The surface that the binder covers on its target, a DUF4440 domain-containing protein from Nostoc, has two parts. One is a helix that mixes charged and nonpolar side chains, and the other is a set of strands rich in tryptophan and tyrosine. The binder, an 85-residue minibinder with three helices, reaches both.

Target sequence: MGASGRRYSRQYVLDEMEKRYASPEEDTWQTRDFHCLEIAAENYLVTYTLIQGTRITRRSTIWRQTPQGWKIVYHQGTVVENA

Starting binder: MDLKEELDDFDSEASFFILILVKKYGIKNEKELNKFRNKALKEFFKFSKEYLKDEDLSDEELMKFMEKKFDKVVDFVAKLIKKEN

At the start, the binder's first helix makes most of the contacts. Its D8 and D11 pair with target R20, while its F16, F17 and I20 lie against the strands. The second helix touches target W63, and the third rests along the target helix. The structures and binding effects described here may be plausible, but all are computed, not measured. Each trial mutates the best design so far, called the template, and is compared with it.

In trial 1, the binder is altered by D2S, and its predicted grip on the target stays about as it was. Aspartate and serine both merely graze target Y8 from the loop at the binder's tip, so the charge seems to matter little. The mutation is not kept.

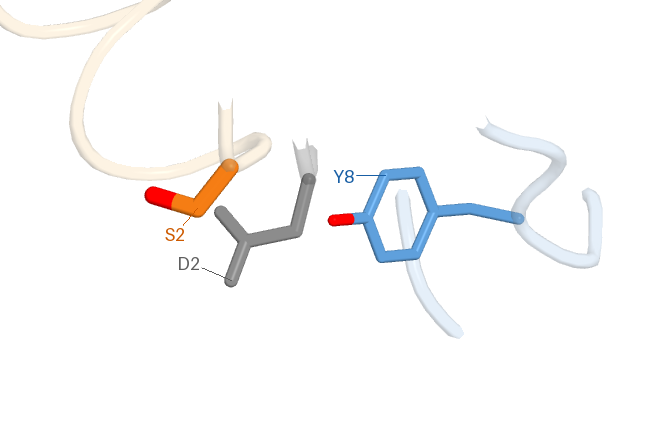
D2S beside target Y8, with the old side chain in gray, the new one in orange and target residues in blue. In every panel, a dashed line is a polar contact in that particular model; the text counts only contacts that most of the models share.

Trial 2 pairs D8S with F17V: no real change in predicted binding. Serine gives up the salt bridge to target R20, while the smaller valine still reaches target W63 and W70. A new salt bridge from binder E6 to target R7 may offset the loss. The template stays.

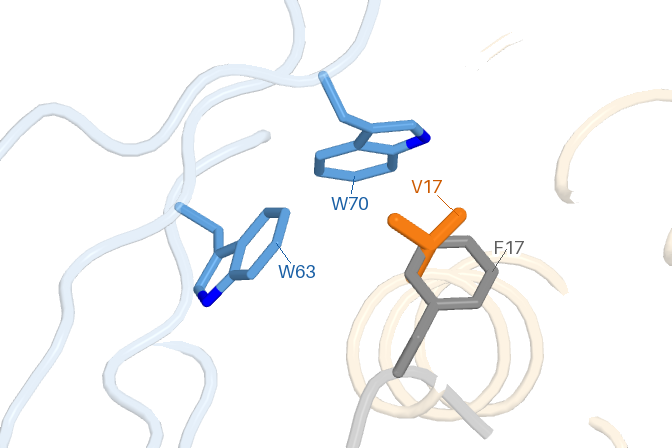
F17V with target W63 and W70.

If the binder undergoes Y25D and F47W, as in trial 3, the complex is expected to form about as readily. Binder position 25 has no lasting contact either way. In the second helix, tryptophan touches target W70 as well as W63, but the pair brings no evident benefit and is dropped.

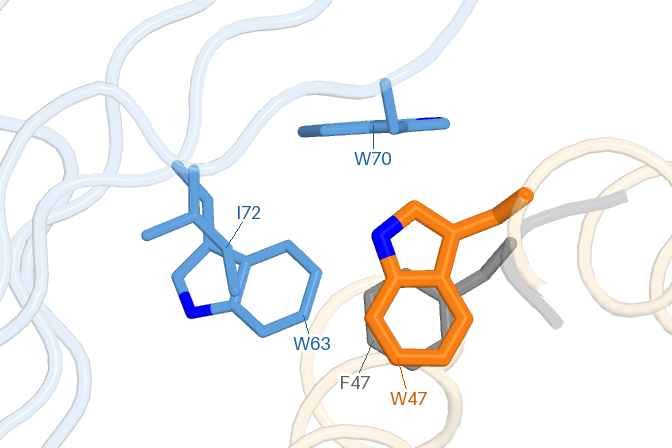
F47W with target W63, W70 and I72.

In trial 4, the affinity of the Y25F and V73F variant is estimated to be close to the template's. Neither position, in the first and third helices respectively, engages the target steadily before or after, which fits the result. Neither mutation is retained.

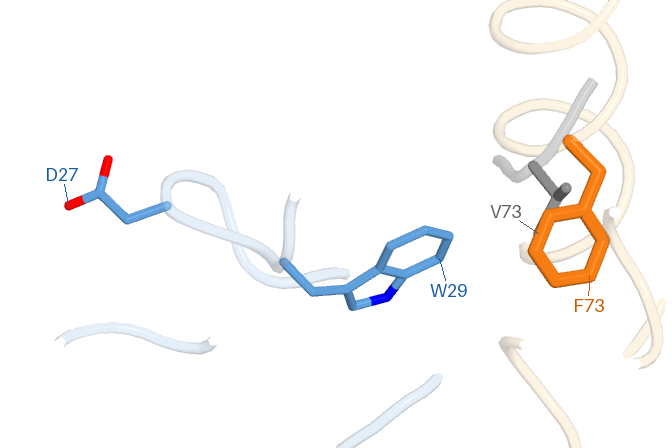
V73F shown with target D27 and W29.

Introduced into the first helix in trial 5, S15V and K23N roughly conserve the predicted affinity. Valine finds a nonpolar contact with target W29, while the shorter asparagine loses the lysine's contact with target C36. The two effects may cancel, and the template is unchanged.

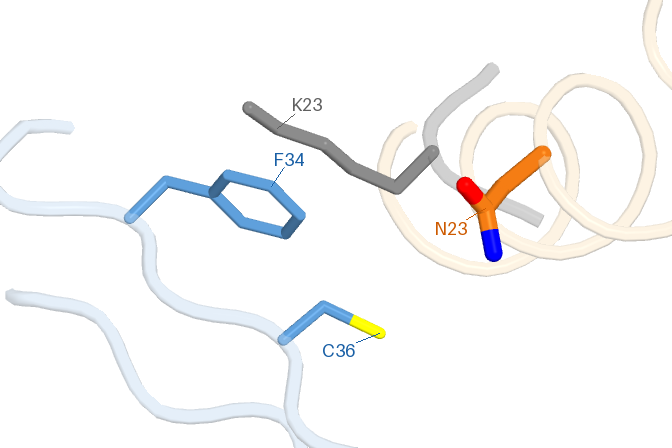
K23N shown with target F34 and C36.

Modeling of trial 6 suggests that, upon L3Y and L57W, the binder loses affinity. In the template, L3 nestles among target Y8, Y12, V13 and E16, and the loop residue L57 lies against target L14 and M17. Aromatic rings may be too bulky for one or both sites, but the variant cannot be placed reliably, so its contacts are unknown. It is discarded.

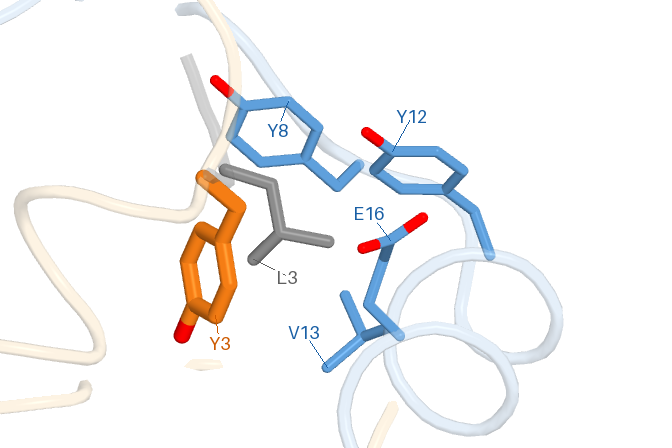
L3Y with target Y8, Y12, V13 and E16.

Trial 7 alters the binder by K4H and E43R, leaving its modeled grip much the same. Histidine keeps the backbone hydrogen bond to target R20 and adds a hydrogen bond to target E16. In the second helix, arginine loses the glutamate's faint contact with target W70. These small changes are not carried forward.

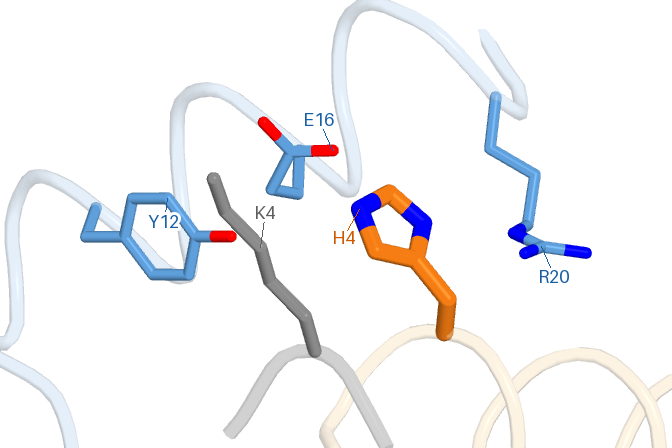
K4H with target Y12, E16 and R20.

Trial 8 combines L3W with F65K: a worse binder, by prediction, and one that is set aside. The snug binder L3 again becomes a large ring, and a charged lysine replaces the third-helix phenylalanine that covers target M17, E18 and Y21. Either could disturb packing on the target helix, but there is no dependable model of the complex to show which.

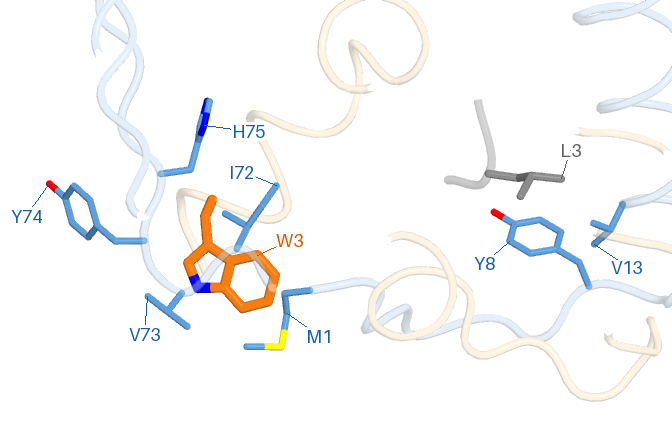
L3W, with the variant laid onto the earlier design's pose and target residues including Y8, V13 and Y74 drawn.

If the binder undergoes F10M, in trial 9, the complex is predicted to form about as readily as before. Both side chains only brush target Y21 from the first helix, suggesting a peripheral position. Contacts come and go elsewhere with no net effect, and the template stands.

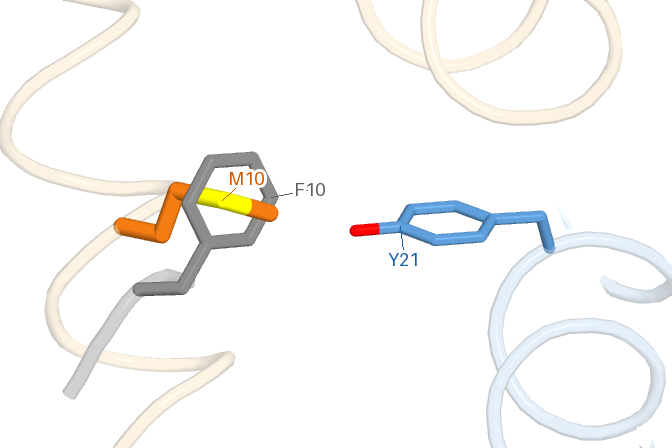
F10M beside target Y21.

For trial 10, the E13Q and K64Y variant has an estimated affinity near the template's. Glutamine rests on target I72 just as glutamate does. In the third helix, tyrosine forfeits the lysine's salt bridge to target E18, which therefore looks dispensable. The starting design remains the template.

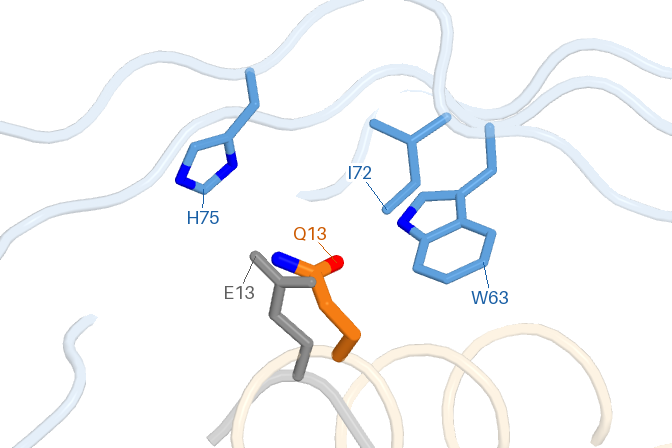
E13Q with target W63, I72 and H75.

Introduced together in trial 11, F10T and E43D improve the predicted affinity. Threonine gives up a marginal contact with target Y21. Where glutamate only skims target W70, aspartate settles against target G69 and W70 and hydrogen-bonds to the latter's backbone. The shorter side chain plausibly positions its carboxylate better, though neither mutation is tested alone. Both enter the template.

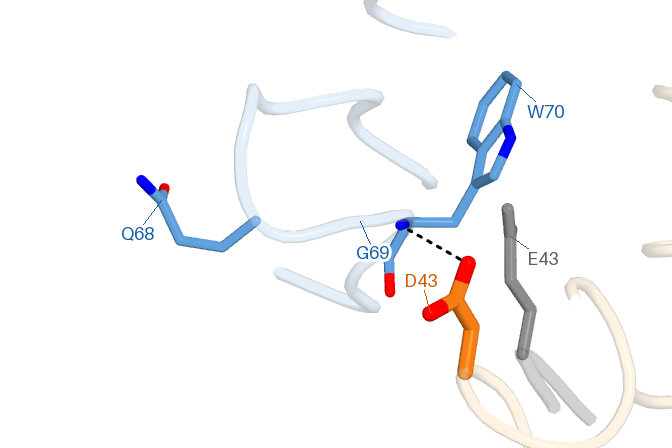
E43D with target Q68, G69 and W70, the old binder laid onto the new pose.

Modeling of trial 12 suggests that, with D8Y and D11A, the binder loses a great deal of affinity. In the template both aspartates form salt bridges with target R20, while D8 also hydrogen-bonds to target Q52 and D11 to target Y21. The variant has no trustworthy placement and is dropped. Since D8S is tolerated in trial 2, the cause may be the loss of D11, the loss of both charges or the tyrosine's bulk.

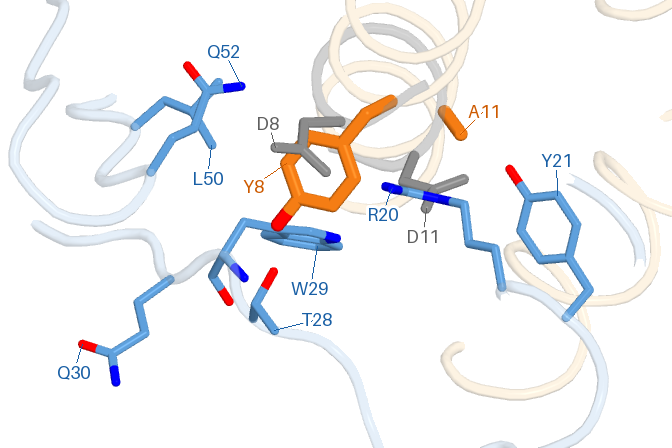
D8Y and D11A, laid onto the earlier design's pose, with target residues including R20, Y21, W29 and Q52.

In trial 13, the binder is altered by F16E alone, and its predicted grip tightens. The phenylalanine lies on target T31, F34, V46 and Y48. Glutamate still lies against V46 and Y48, but also hydrogen-bonds to target Y48, T61 and W63. This patch looks greasy, yet tyrosine and threonine hydroxyls and the tryptophan ring NH can all donate hydrogen bonds, which probably explains why a carboxylate suits it. F16E joins the template.

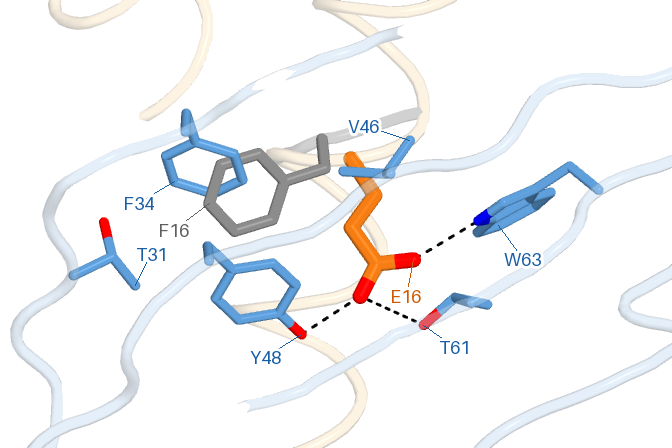
F16E among target T31, F34, V46, Y48, T61 and W63.

Trial 14 brings E16L and L19I: a far worse binder in the prediction. Leucine touches the same target residues as the glutamate, plus F34, but cannot make its hydrogen bonds. Binder position 19 contacts target F34 either way. Taken with trial 13, this points to the lost hydrogen bonds, although L19I may contribute. The template keeps E16 and L19.

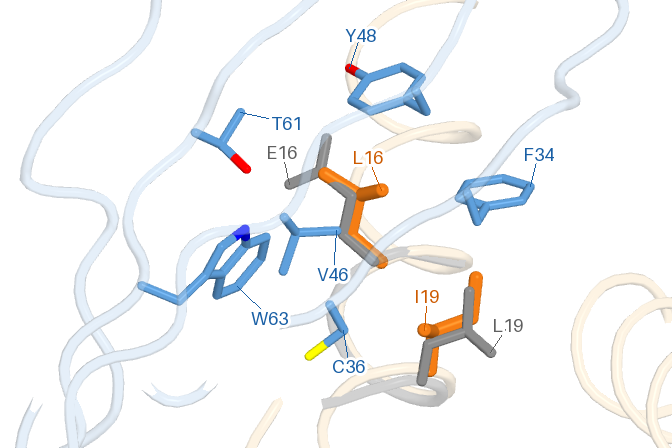
E16L and L19I with target F34, C36, V46, Y48, T61 and W63.

If the binder undergoes D2S and S12L, as in trial 15, the complex is expected to form more readily. Leucine trades the serine's hydrogen bond to target W29 for nonpolar contact spanning target W29, Y48 and L50. D2S still only grazes target Y8 and is neutral alone in trial 1, so the leucine, burying more hydrophobic surface beneath the first helix, is the likelier cause. Both mutations are carried forward.

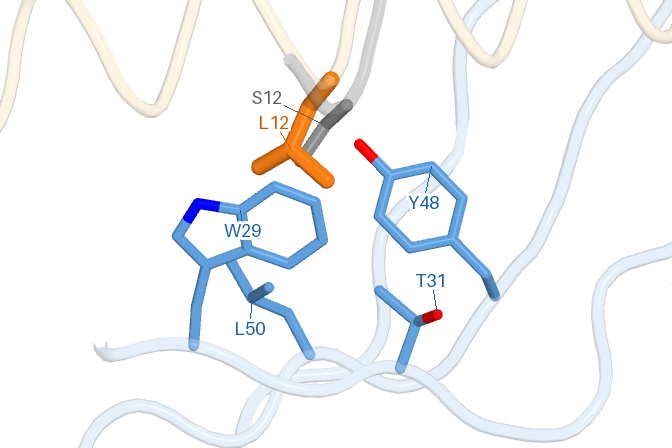
S12L with target W29, T31, Y48 and L50.

In trial 16, the affinity of the L7Y and I20Y variant is estimated to be far below the template's. Binder L7 sits against target M17 and R20, and I20 is surrounded by target C36, Y44, V46, W63 and W70. Tyrosine may overfill either site, though no convincing arrangement of the complex emerges to check this. The template is unchanged.

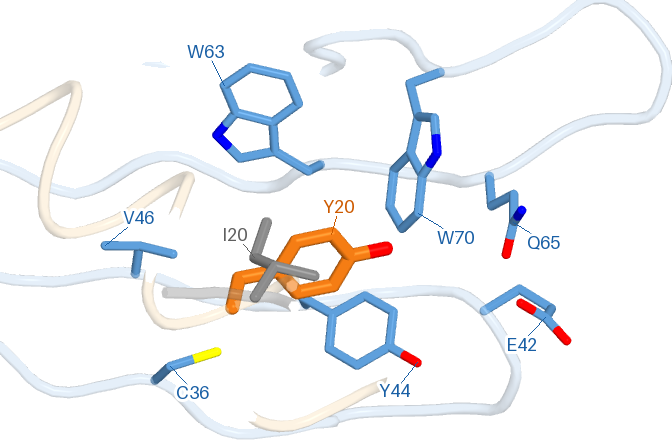
I20Y, laid onto the earlier design's pose, with target residues including C36, Y44, V46, W63 and W70.

Introduced in trial 17, M1P and F47V leave the computed affinity essentially intact. Proline preserves the terminal backbone hydrogen bonds to target R7 and Y8. Valine keeps contact with target W63 and exchanges target K71 and I72 for W70, so a ring seems unnecessary here. Neither mutation is adopted.

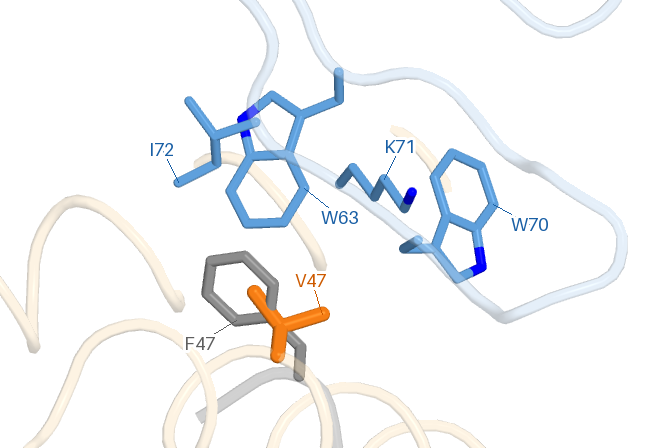
F47V with target W63, W70, K71 and I72.

Modeling of trial 18 suggests that, upon F47M and K69Y, the binder's affinity falls sharply. In the template, F47 touches target W63, K71 and I72, and K69 in the third helix leans on and hydrogen-bonds to target Y21. Because position 47 has tolerated tryptophan and valine, suspicion falls on K69Y, but the variant's placement is too uncertain for contacts to settle the matter. It is discarded.

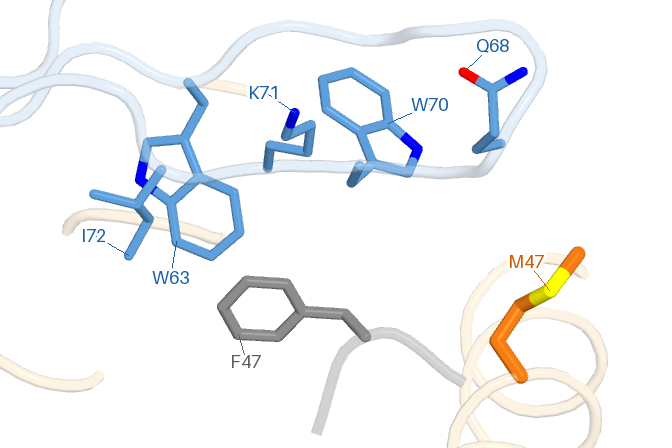
F47M, laid onto the earlier design's pose, with target W63, Q68, W70, K71 and I72.

In trial 19, the binder is altered by I20A and F44I, and its modeled grip is tightened. Of the isoleucine's many neighbors, alanine keeps only target Y44, while position 44 in the second helix loses a faint contact with target W63. These losses do not explain the gain. A smaller side chain may let the first helix settle differently, as binder L21 now meets target W70, but the mutations are not tested separately. Both are kept.

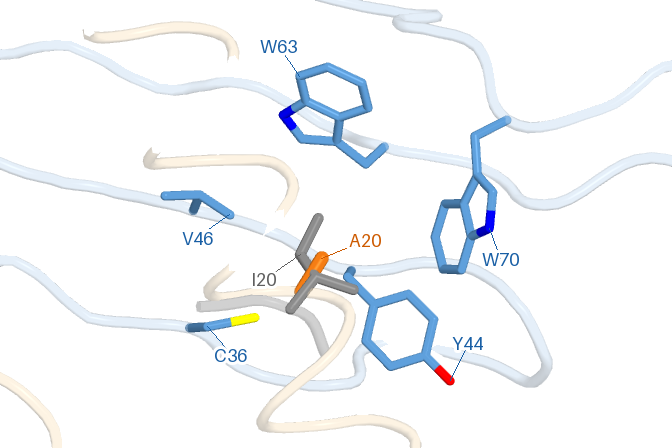
I20A with target C36, Y44, V46, W63 and W70.

The resulting design is the best overall and is predicted to bind far better than the start. It carries D2S, F10T, S12L, F16E, I20A, E43D and F44I.

Final binder: MSLKEELDDTDLEASEFILALVKKYGIKNEKELNKFRNKALKDIFKFSKEYLKDEDLSDEELMKFMEKKFDKVVDFVAKLIKKEN

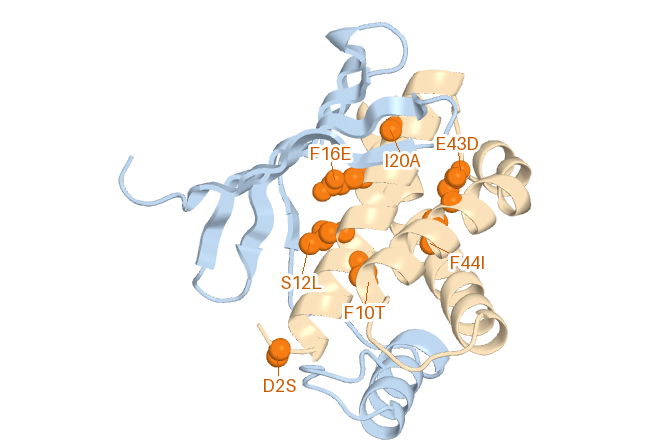
The whole final complex, with the target in pale blue, the binder in pale orange and side chains that differ from the start as orange spheres.

For this target, the predictions favor an interface carried mainly by the binder's first helix. The clearest preference is for glutamate at position 16, accepting hydrogen bonds from target Y48, T61 and W63. Around it they favor nonpolar side chains: leucine at 12 against target W29, Y48 and L50, and probably a small residue at 20. Aspartate at binder position 43 may also help, though it arrives with F10T and its contact with target W70 does not persist in the final model.

Along the target helix, the predictions favor keeping the binder's leucines at 3, 7 and 57, phenylalanine at 65, lysine at 69 and an acidic partner for target R20, especially at 11. This evidence is less direct, since it comes from paired mutations. The changes to avoid are a purely nonpolar residue at binder position 16, removal of both aspartates at 8 and 11, and large aromatic rings in the closely fitted sites at 3, 7, 20 and 57.